# A minibinder against a bacterial FMN reductase-like protein

The target was a bacterial protein containing an NADPH-dependent FMN reductase-like domain. Its binding site combined a methionine-rich loop with neighboring helices bearing both polar and hydrophobic side chains.

Target sequence: MTLKLQTIICSTRPGRVGPSIAKWFNEFANADGRFESELVDLAEFELPIYNEPNHPRLQKYEHDHTKAWSKSVDAADAYVYVIPEYNYCPPPSFTNALDYVYTEWNYKPCGFVSYGGVSGGLRSAQLAKQLVTTLKMMPMMEGVMVQMPWNLLDENKVFQASEHHEGSGKAMLEELEKWARALQSIRGKG

Starting 64-residue minibinder: RLSDAQFRELLAYFRERLPEVIRRQGIDQYPEEERARFIAQEAQAFASFLAEILTPEQAREILS

Predicted complex (target, then binder):
Amino acid sequence: MTLKLQTIICSTRPGRVGPSIAKWFNEFANADGRFESELVDLAEFELPIYNEPNHPRLQKYEHDHTKAWSKSVDAADAYVYVIPEYNYCPPPSFTNALDYVYTEWNYKPCGFVSYGGVSGGLRSAQLAKQLVTTLKMMPMMEGVMVQMPWNLLDENKVFQASEHHEGSGKAMLEELEKWARALQSIRGKG
Amino acid sequence: RLSDAQFRELLAYFRERLPEVIRRQGIDQYPEEERARFIAQEAQAFASFLAEILTPEQAREILS
């Protein structure tokens, strides 16, 4: 069975660079062939600050935005989060999206394509790994770190990945596949 | 629940792969305190996930 990956654009602000980076990774992952990858833009779900009255483990969602997000999350076997570093942390949109659903995340691995200034978003990714473990997810140690992404855009604002980014991405996808297949049996869906 | 063999395999997985992750992400060029923080955070994330599926004895060995 072909594993389904979502490459998720986690930034939502106007002028964000995340979509360009995520488009590169989505195409890279599809070319690699371990996964069938879909590009998912969190901003398009228009999730307000968390507003569900019931605990998400109950899956008793009141709002259409939650139901749409739940359906999207549930469909994937693995995730790659394309995240900036905002003041050391993941963007609030990322944390919000994690909070909205619960069971849909369970027993699925994830990886990070982080970006930012000198740190390359690594601190944001480190904190995000702690958050996703509470959702019974396995975050990959391997990840793609992108320093100064604004210096890596061409004249058409298209992100130009280096060989180093590609090598890191390949390492991440290799481990992501191993964990996605191993965890499928626990979910009872394999 | 993980078997003892699965536990040892996961521990070896963590120990064997972490140095390459550090090199690929340029963490080996960071001051020692920052590098140590990175390692501790990676170990904590790994241990937190395994706490959901490991026995208490196995989890303590990973967290040490």
């Amino acid at each position: 069975m072909t594993l389904k990956l979502q490459t998720i654009i986690c930034s939502t602000r106007p002028g964000r660079v995340g979509p360009s980076i995520a488009k590169w990774f989505n195409e890279f992952a599809n070319a690699d062939g371990r996964f069938e990858s879909e590009l998912v833009d969190l901003a398009e779900f228009e999730l307000p600050i968390y507003n569900e009255p019931n605990h998400p483990r109950l899956q008793k969602y009141e709002h259409d935005h939650t139901k749409a997000w739940s359906k999207s999350v549930d469909a994937a076997d693995a995730y790659v989060y394309v995240i900036p570093e905002y003041n050391y942390c993941p963007p609030p949109s990322f944390t919000n999206a994690l909070d909205y659903v619960y069971t849909e995340w369970n027993y699925k691995p994830c990886g990070f394509v982080s970006y930012g200034g000198v740190s390359g978003g690594l601190r944001s990714a480190q904190l995000a790994k702690q958050l996703v473990t509470t959702l019974k997810m396995m975050p990959m140690m391997e990840g793609v770190m992108v320093q100064m992404p604004w210096n890596l855009l061409d004249e058409n604002k298209v992100f130009q990945a280096s060989e180093h980014h590609e090598g890191s991405g390949k390492a991440m996808l290799e481990e992501l596949e191993k964990w996605a297949r191993a965890l499928q049996s626990i979910r009872g869906k394999g | 629940r993980l078997s003892d063999a699965q536990f040892r395999e996961l521990l070896a997985y963590f120990r064997e792969r972490l140095p390459e992750v550090i090199r690929r992400q340029g963490i080996d060029q960071y001051p020692e305190e920052e590098r140590a923080r990175f390692i501790a955070q990676e170990a904590q994330a790994f241990a937190s996930f395994l706490a959901e599926i490991l026995t208490p004895e196995q989890a303590r060995e990973i967290l040490s």

All structures and binding outcomes described here came from computation, not measurement.

In the starting model, binder helix 1 gathered F14, L18 and V21 around target M141, while its R17 formed salt bridges with target E142 and E175. Helix 2 ran along target Q126, K129, Q130 and T133 and placed F49 against target M137, M138 and their neighbors. Each variant was made from, and compared with, the baseline, meaning the best design up to that point. Residues numbered above 64 belong to the target, and all others named here to the binder.

## The two helices facing target Q130, T133 and M141

The binder bearing Q41->E and I62->L was predicted to underperform the baseline by a wide margin. Q41 had rested on target Q126 and made a backbone hydrogen bond to Q130, whereas I62, in helix 3, had no lasting contact. The variant could not be placed reliably on the target, so the contacts offered no explanation.

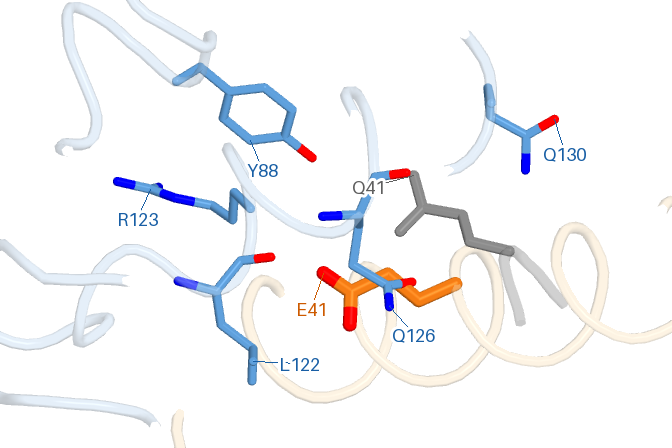
Q41->E laid onto the earlier pose near target Q126 and Q130, with the old side chain gray, the new one orange and target residues blue. The close-ups each come from a single predicted structure, whose polar contacts are dashed; some don't hold up in repeat predictions, and the text doesn't count them.

In a word, the prediction for V21->A with S48->Y was worse, and greatly so. V21 had covered target M141 and E142, and S48 had sat against T133. No dependable pose emerged. Alanine may have left a gap, or tyrosine may have crowded a close approach.

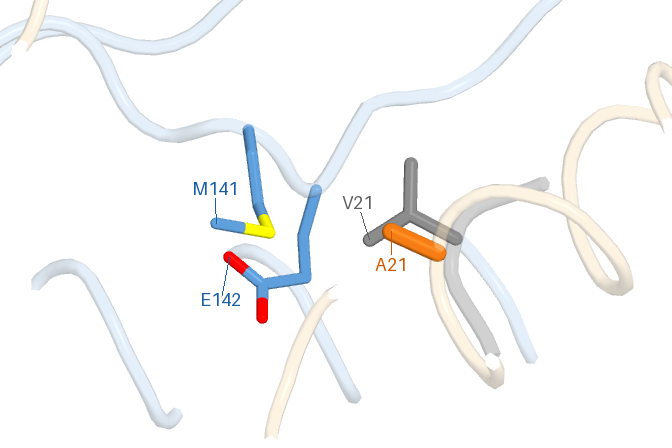
V21->A beside target M141 and E142.

For the variant with F14->L and Q44->R, computed binding was weaker than the baseline's. Leucine still met target M141, but arginine only grazed Q130, where glutamine had packed. Binder I53 and Q58 gained contacts, while L10, Q41 and S48 lost links to target W179, Q130 and T133, respectively. The losses apparently outweighed the gains.

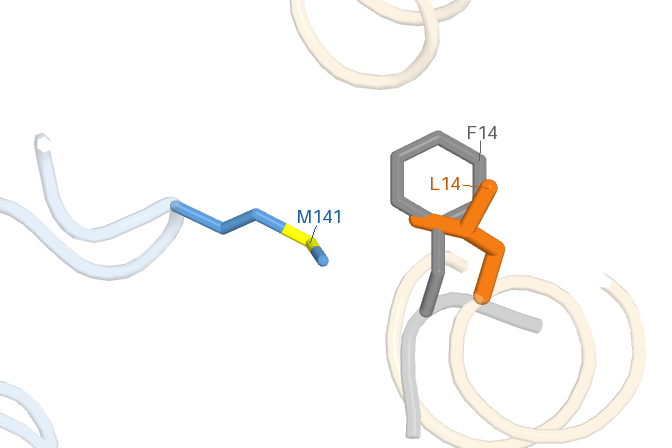
F14->L beside target M141.

The pairing of A45->E and S48->E with this target was modelled as highly unfavorable. A45 had lain just within reach of target K129, Q130, T133 and P139, a helical turn from S48. No reliable complex resulted, perhaps because two longer, charged side chains were hard to fit and keep hydrated there.

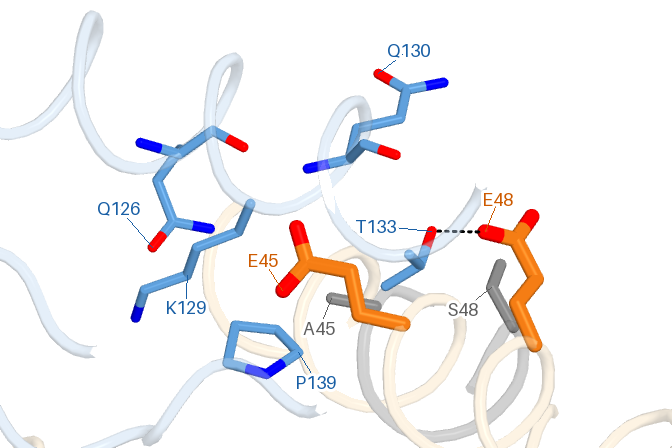
A45->E and S48->E near target K129, Q130, T133 and P139.

Our calculations indicated that F14->I with S48->Q strongly disfavored complex formation. The original residues had touched target M141 and T133, and the variant found no credible pose. Either the loss of the aromatic ring or the extra length at position 48 could have been responsible.

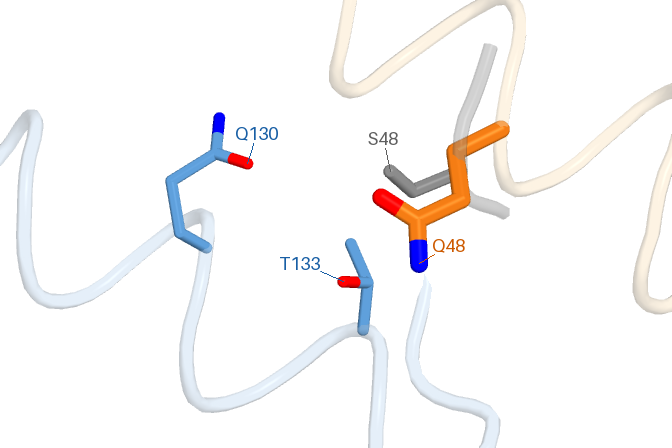
S48->Q beside target Q130 and T133.

For Q44->R with S48->E, the predicted effect on binding was unfavorable. Glutamate hydrogen-bonded to target T133, where serine had packed, but arginine again only brushed Q130, and binder Q41 again lost its backbone hydrogen bond there. The repetition suggested that arginine fitted poorly, although it was never tested alone.

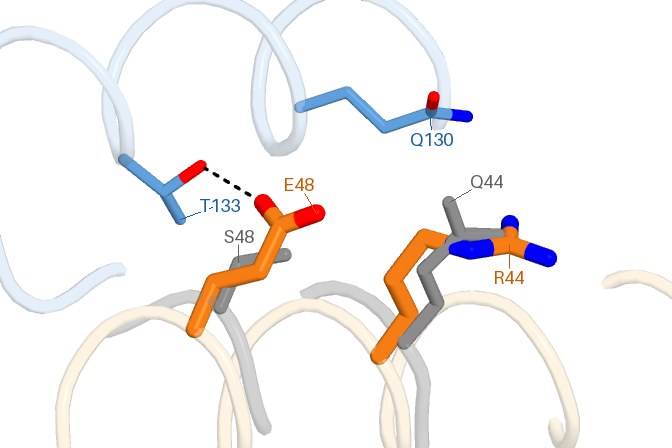
S48->E and Q44->R beside target Q130 and T133.

## The amino-terminal edge of helix 1

The binder bearing Q6->E outperformed the starting design in the calculations and became the baseline. Neither side chain made a lasting contact with the target, and binder L10 lost its packing on target W179, so the contacts did not explain the gain. Glutamate near a helix's amino terminus can stabilize that helix, which was one possible reason.

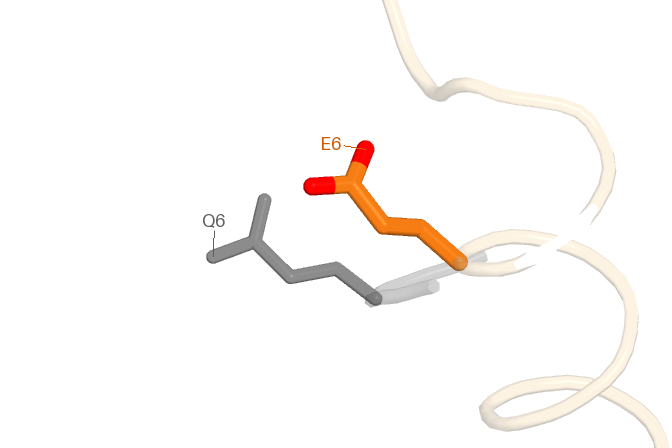
Q6->E, with no target residue close enough to be drawn.

## The methionine-rich loop and its flanks

Summed up briefly, V21->K with F49->Y was predicted to be far worse. Lysine hydrogen-bonded to the backbone of target M141 but brought its positive charge close to K129, and the pose shifted. Tyrosine kept the phenylalanine's contacts and also touched target W179. Charge repulsion was a plausible cause, as was a hydroxyl in largely nonpolar surroundings.

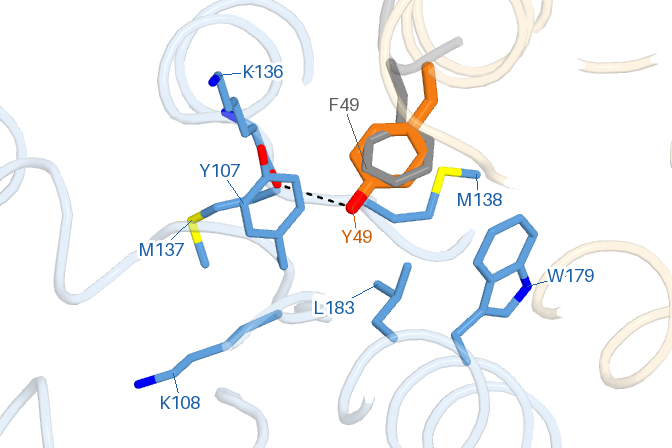
F49->Y among target K136, M137, M138, W179 and L183.

When F38->M and E42->T were assessed together, modelled binding was much weaker than the baseline's. Methionine kept the packing on target L122 and Q126 and reached R123. Threonine preserved a hydrogen bond to Q126 but gave up the salt bridge with K129. That loss may have mattered, along with binder L18 and I27 leaving target M141 and L122, despite new polar contacts from binder Y30 and E34.

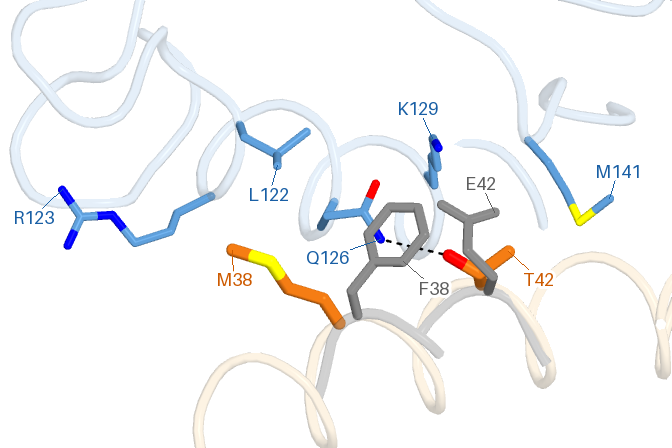
E42->T and F38->M near target L122, R123, Q126, K129 and M141.

Against this target, Q25->I was computed to be unfavorable. At the end of helix 1, glutamine had hydrogen-bonded to the backbone of target M141 and G143 and leaned on M145. Isoleucine, whose side chain cannot form hydrogen bonds, lay against L122 instead, apparently a poor exchange in this setting.

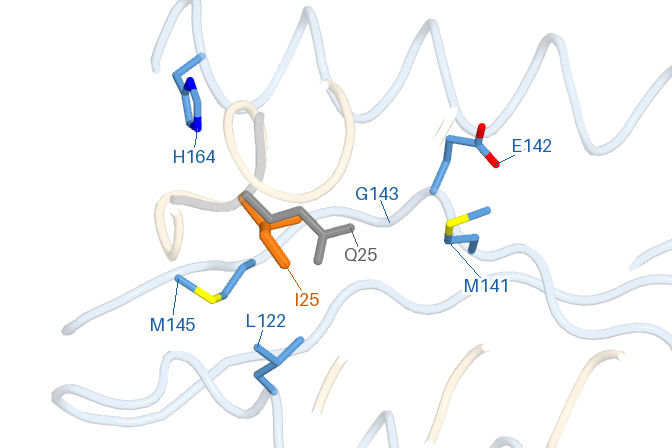
Q25->I near target L122, M141, G143 and M145.

Our calculations indicated that E52->A disfavored complex formation. In the loop after helix 2, glutamate had only skimmed target Y107 and K136, and alanine made no lasting contact. Binder Q41 also lost a hydrogen bond to target Q126. A longer-range attraction to K136 may have made the glutamate useful.

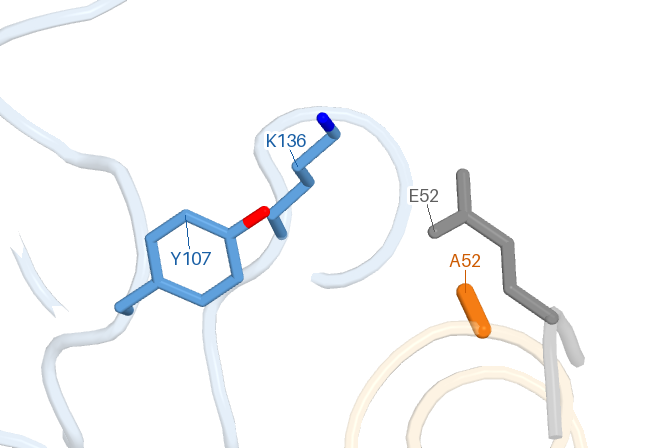
E52->A near target Y107 and K136.

For Q25->G with E42->D, the predicted effect on binding was about neutral, and the baseline was retained. Aspartate kept the glutamate's contacts, including the salt bridge with target K129, while glycine lost those of the glutamine. The pose shifted, bringing binder L2, Y13 and I27 onto target I186, W179 and M141, respectively. These contacts may have offset the losses, so the hydrogen bonds at position 25 did not appear indispensable.

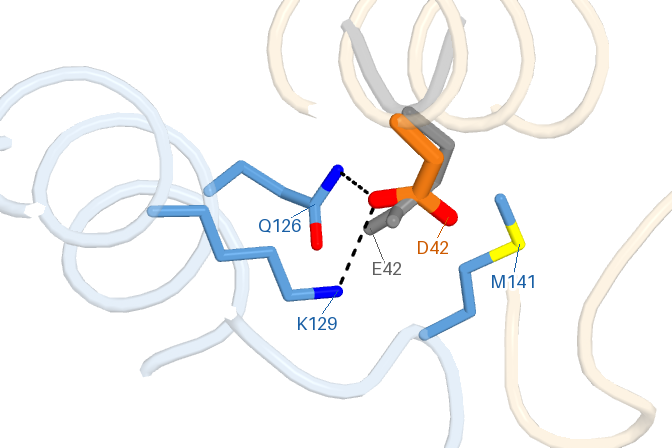
E42->D beside target Q126, K129 and M141.

The binder bearing V21->I and I27->E fell far short of the baseline in the predictions. Isoleucine met target M141 and E142 as valine had, but glutamate in the binder's loop abandoned the contact with target L122. A charge suits a leucine surface poorly, though added bulk at position 21 may also have contributed.

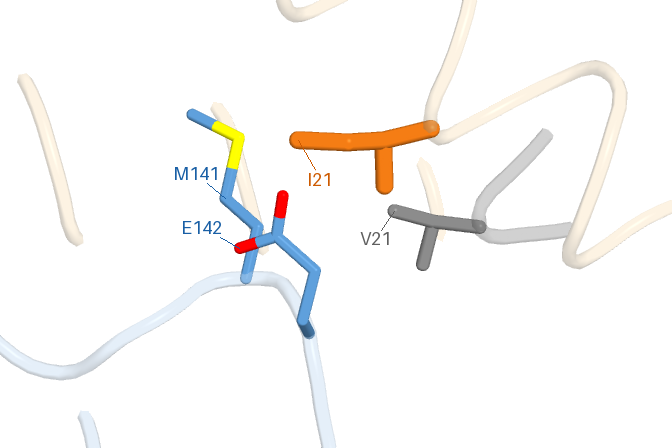
V21->I beside target M141 and E142.

The one-word prediction for Q25->Y with Q41->E was better, and both mutations joined Q6->E in the baseline. Tyrosine kept the hydrogen bonds to the backbone of target M141 and G143 and extended the packing from M145 to L122 and G143. E41 reproduced the glutamine's contacts with target Q126 and Q130. A broad ring with a polar tip seemed the likelier source of the gain, although neither mutation was isolated.

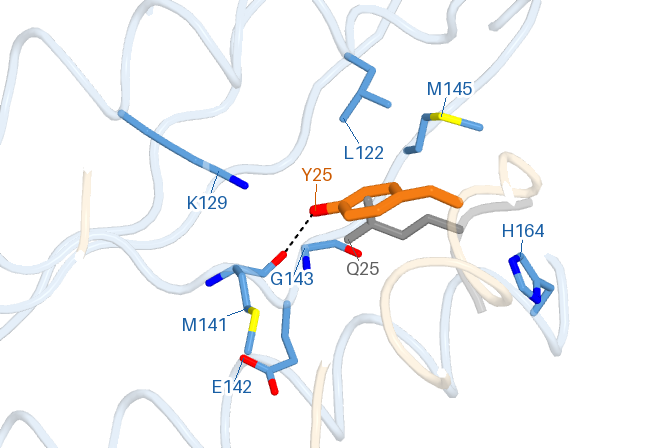
Q25->Y near target L122, M141, G143 and M145.

## Helices 2 and 3

For the variant with L50->F and A59->I, predicted binding was stronger than the baseline's, and both mutations were carried forward. L50 had made no lasting contact, whereas phenylalanine reached target M138 and W179. Binder Y13 also gained packing and a hydrogen bond with W179, while losing its bond to target K178. Position 59, in helix 3, stayed out of the interface. The ring plausibly helped by covering methionine and tryptophan, but an indirect effect of I59 could not be excluded.

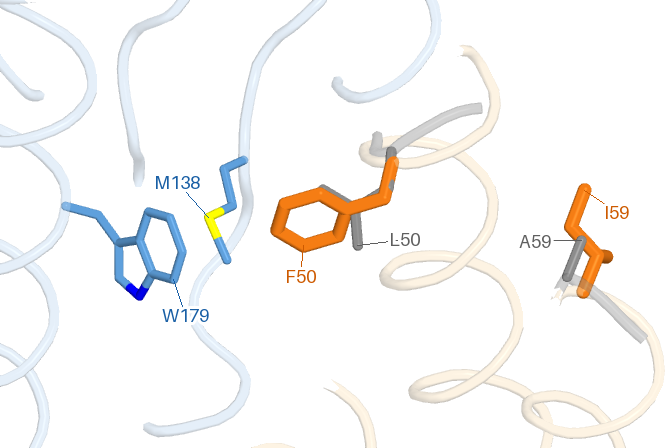
L50->F and A59->I, with target M138 and W179.

The match between the target and E42->N with Q44->Y was computed to be very unfavorable. E42 had engaged target Q126, K129 and M141, and Q44 had rested on Q130. No trustworthy pose remained. Neutral asparagine could not have kept the salt bridge, and tyrosine may have been too bulky.

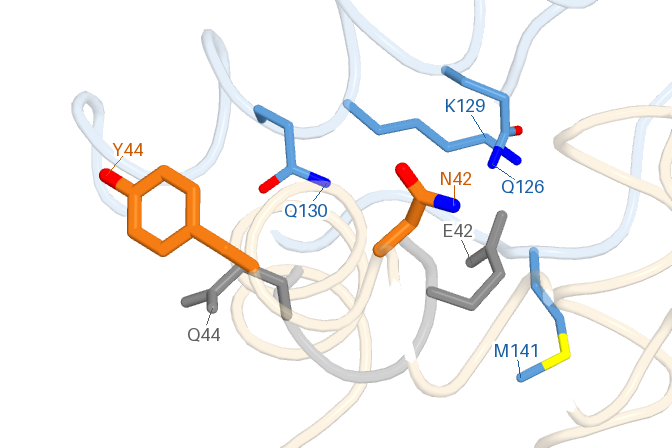
E42->N and Q44->Y laid onto the earlier pose near target Q126, K129, Q130 and M141.

Our calculations indicated that E42->Y with A45->Q greatly disfavored complex formation. Tyrosine still contacted target Q126 and M141 but lost the salt bridge with K129. Glutamine pressed against K129 and Q130, which alanine had hardly reached, and bonded to the Q126 backbone. Meanwhile, binder R17, L18 and Y25 each lost an interaction with target M141, suggesting that bulk on helix 2 had disturbed helix 1.

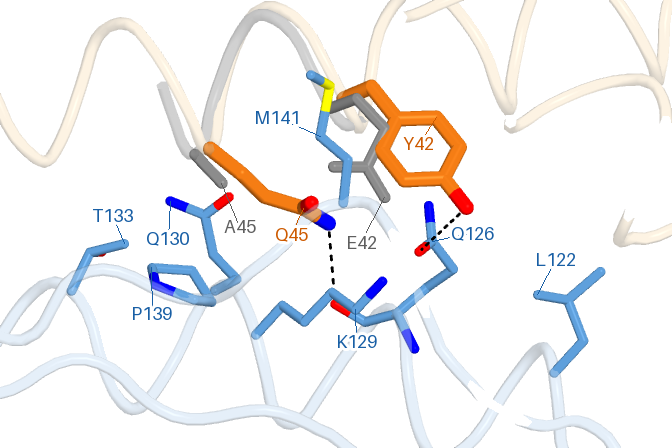
E42->Y and A45->Q near target Q126, K129, Q130 and M141.

## The interface as a whole

The best design carried Q6->E, Q25->Y, Q41->E, L50->F and A59->I. It was predicted to bind far better than the starting design, with a confidently modelled interface.

Final sequence: RLSDAEFRELLAYFRERLPEVIRRYGIDQYPEEERARFIAEEAQAFASFFAEILTPEQIREILS

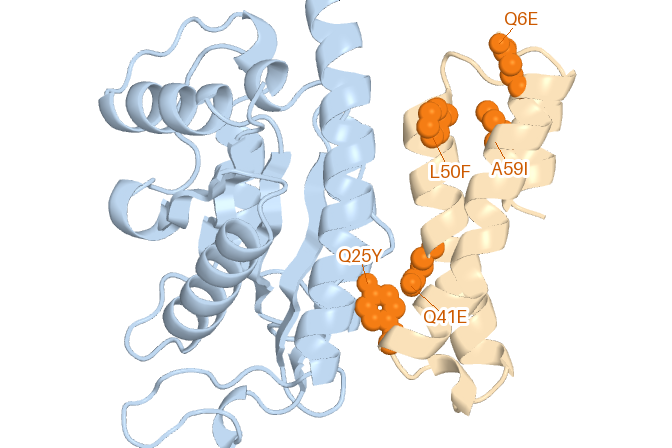
The final complex, with the target pale blue, the binder pale orange and the side chains that differ from the start as orange spheres.

The predictions favored hydrophobic binder residues F14, L18 and V21 around target M141, with R17 pairing with target E142 and E175. They preferred tyrosine at position 25, combining packing with hydrogen bonds to the target backbone, and aromatic F49, F50 and Y13 over the target's M138 and W179 patch. Position 42 appeared to need a carboxylate facing target K129: aspartate was tolerated, whereas every variant with an uncharged replacement fared far worse. Glutamate was also favored at the peripheral positions 6 and 52.

The predictions disfavored isoleucine at position 25, as well as variants that enlarged Q44, A45 or S48, replaced F14 or V21, or put a charge at position 27. Apart from the single mutations at positions 6, 25 and 52, the evidence came from paired mutations, so the preferences of individual positions remained inferences.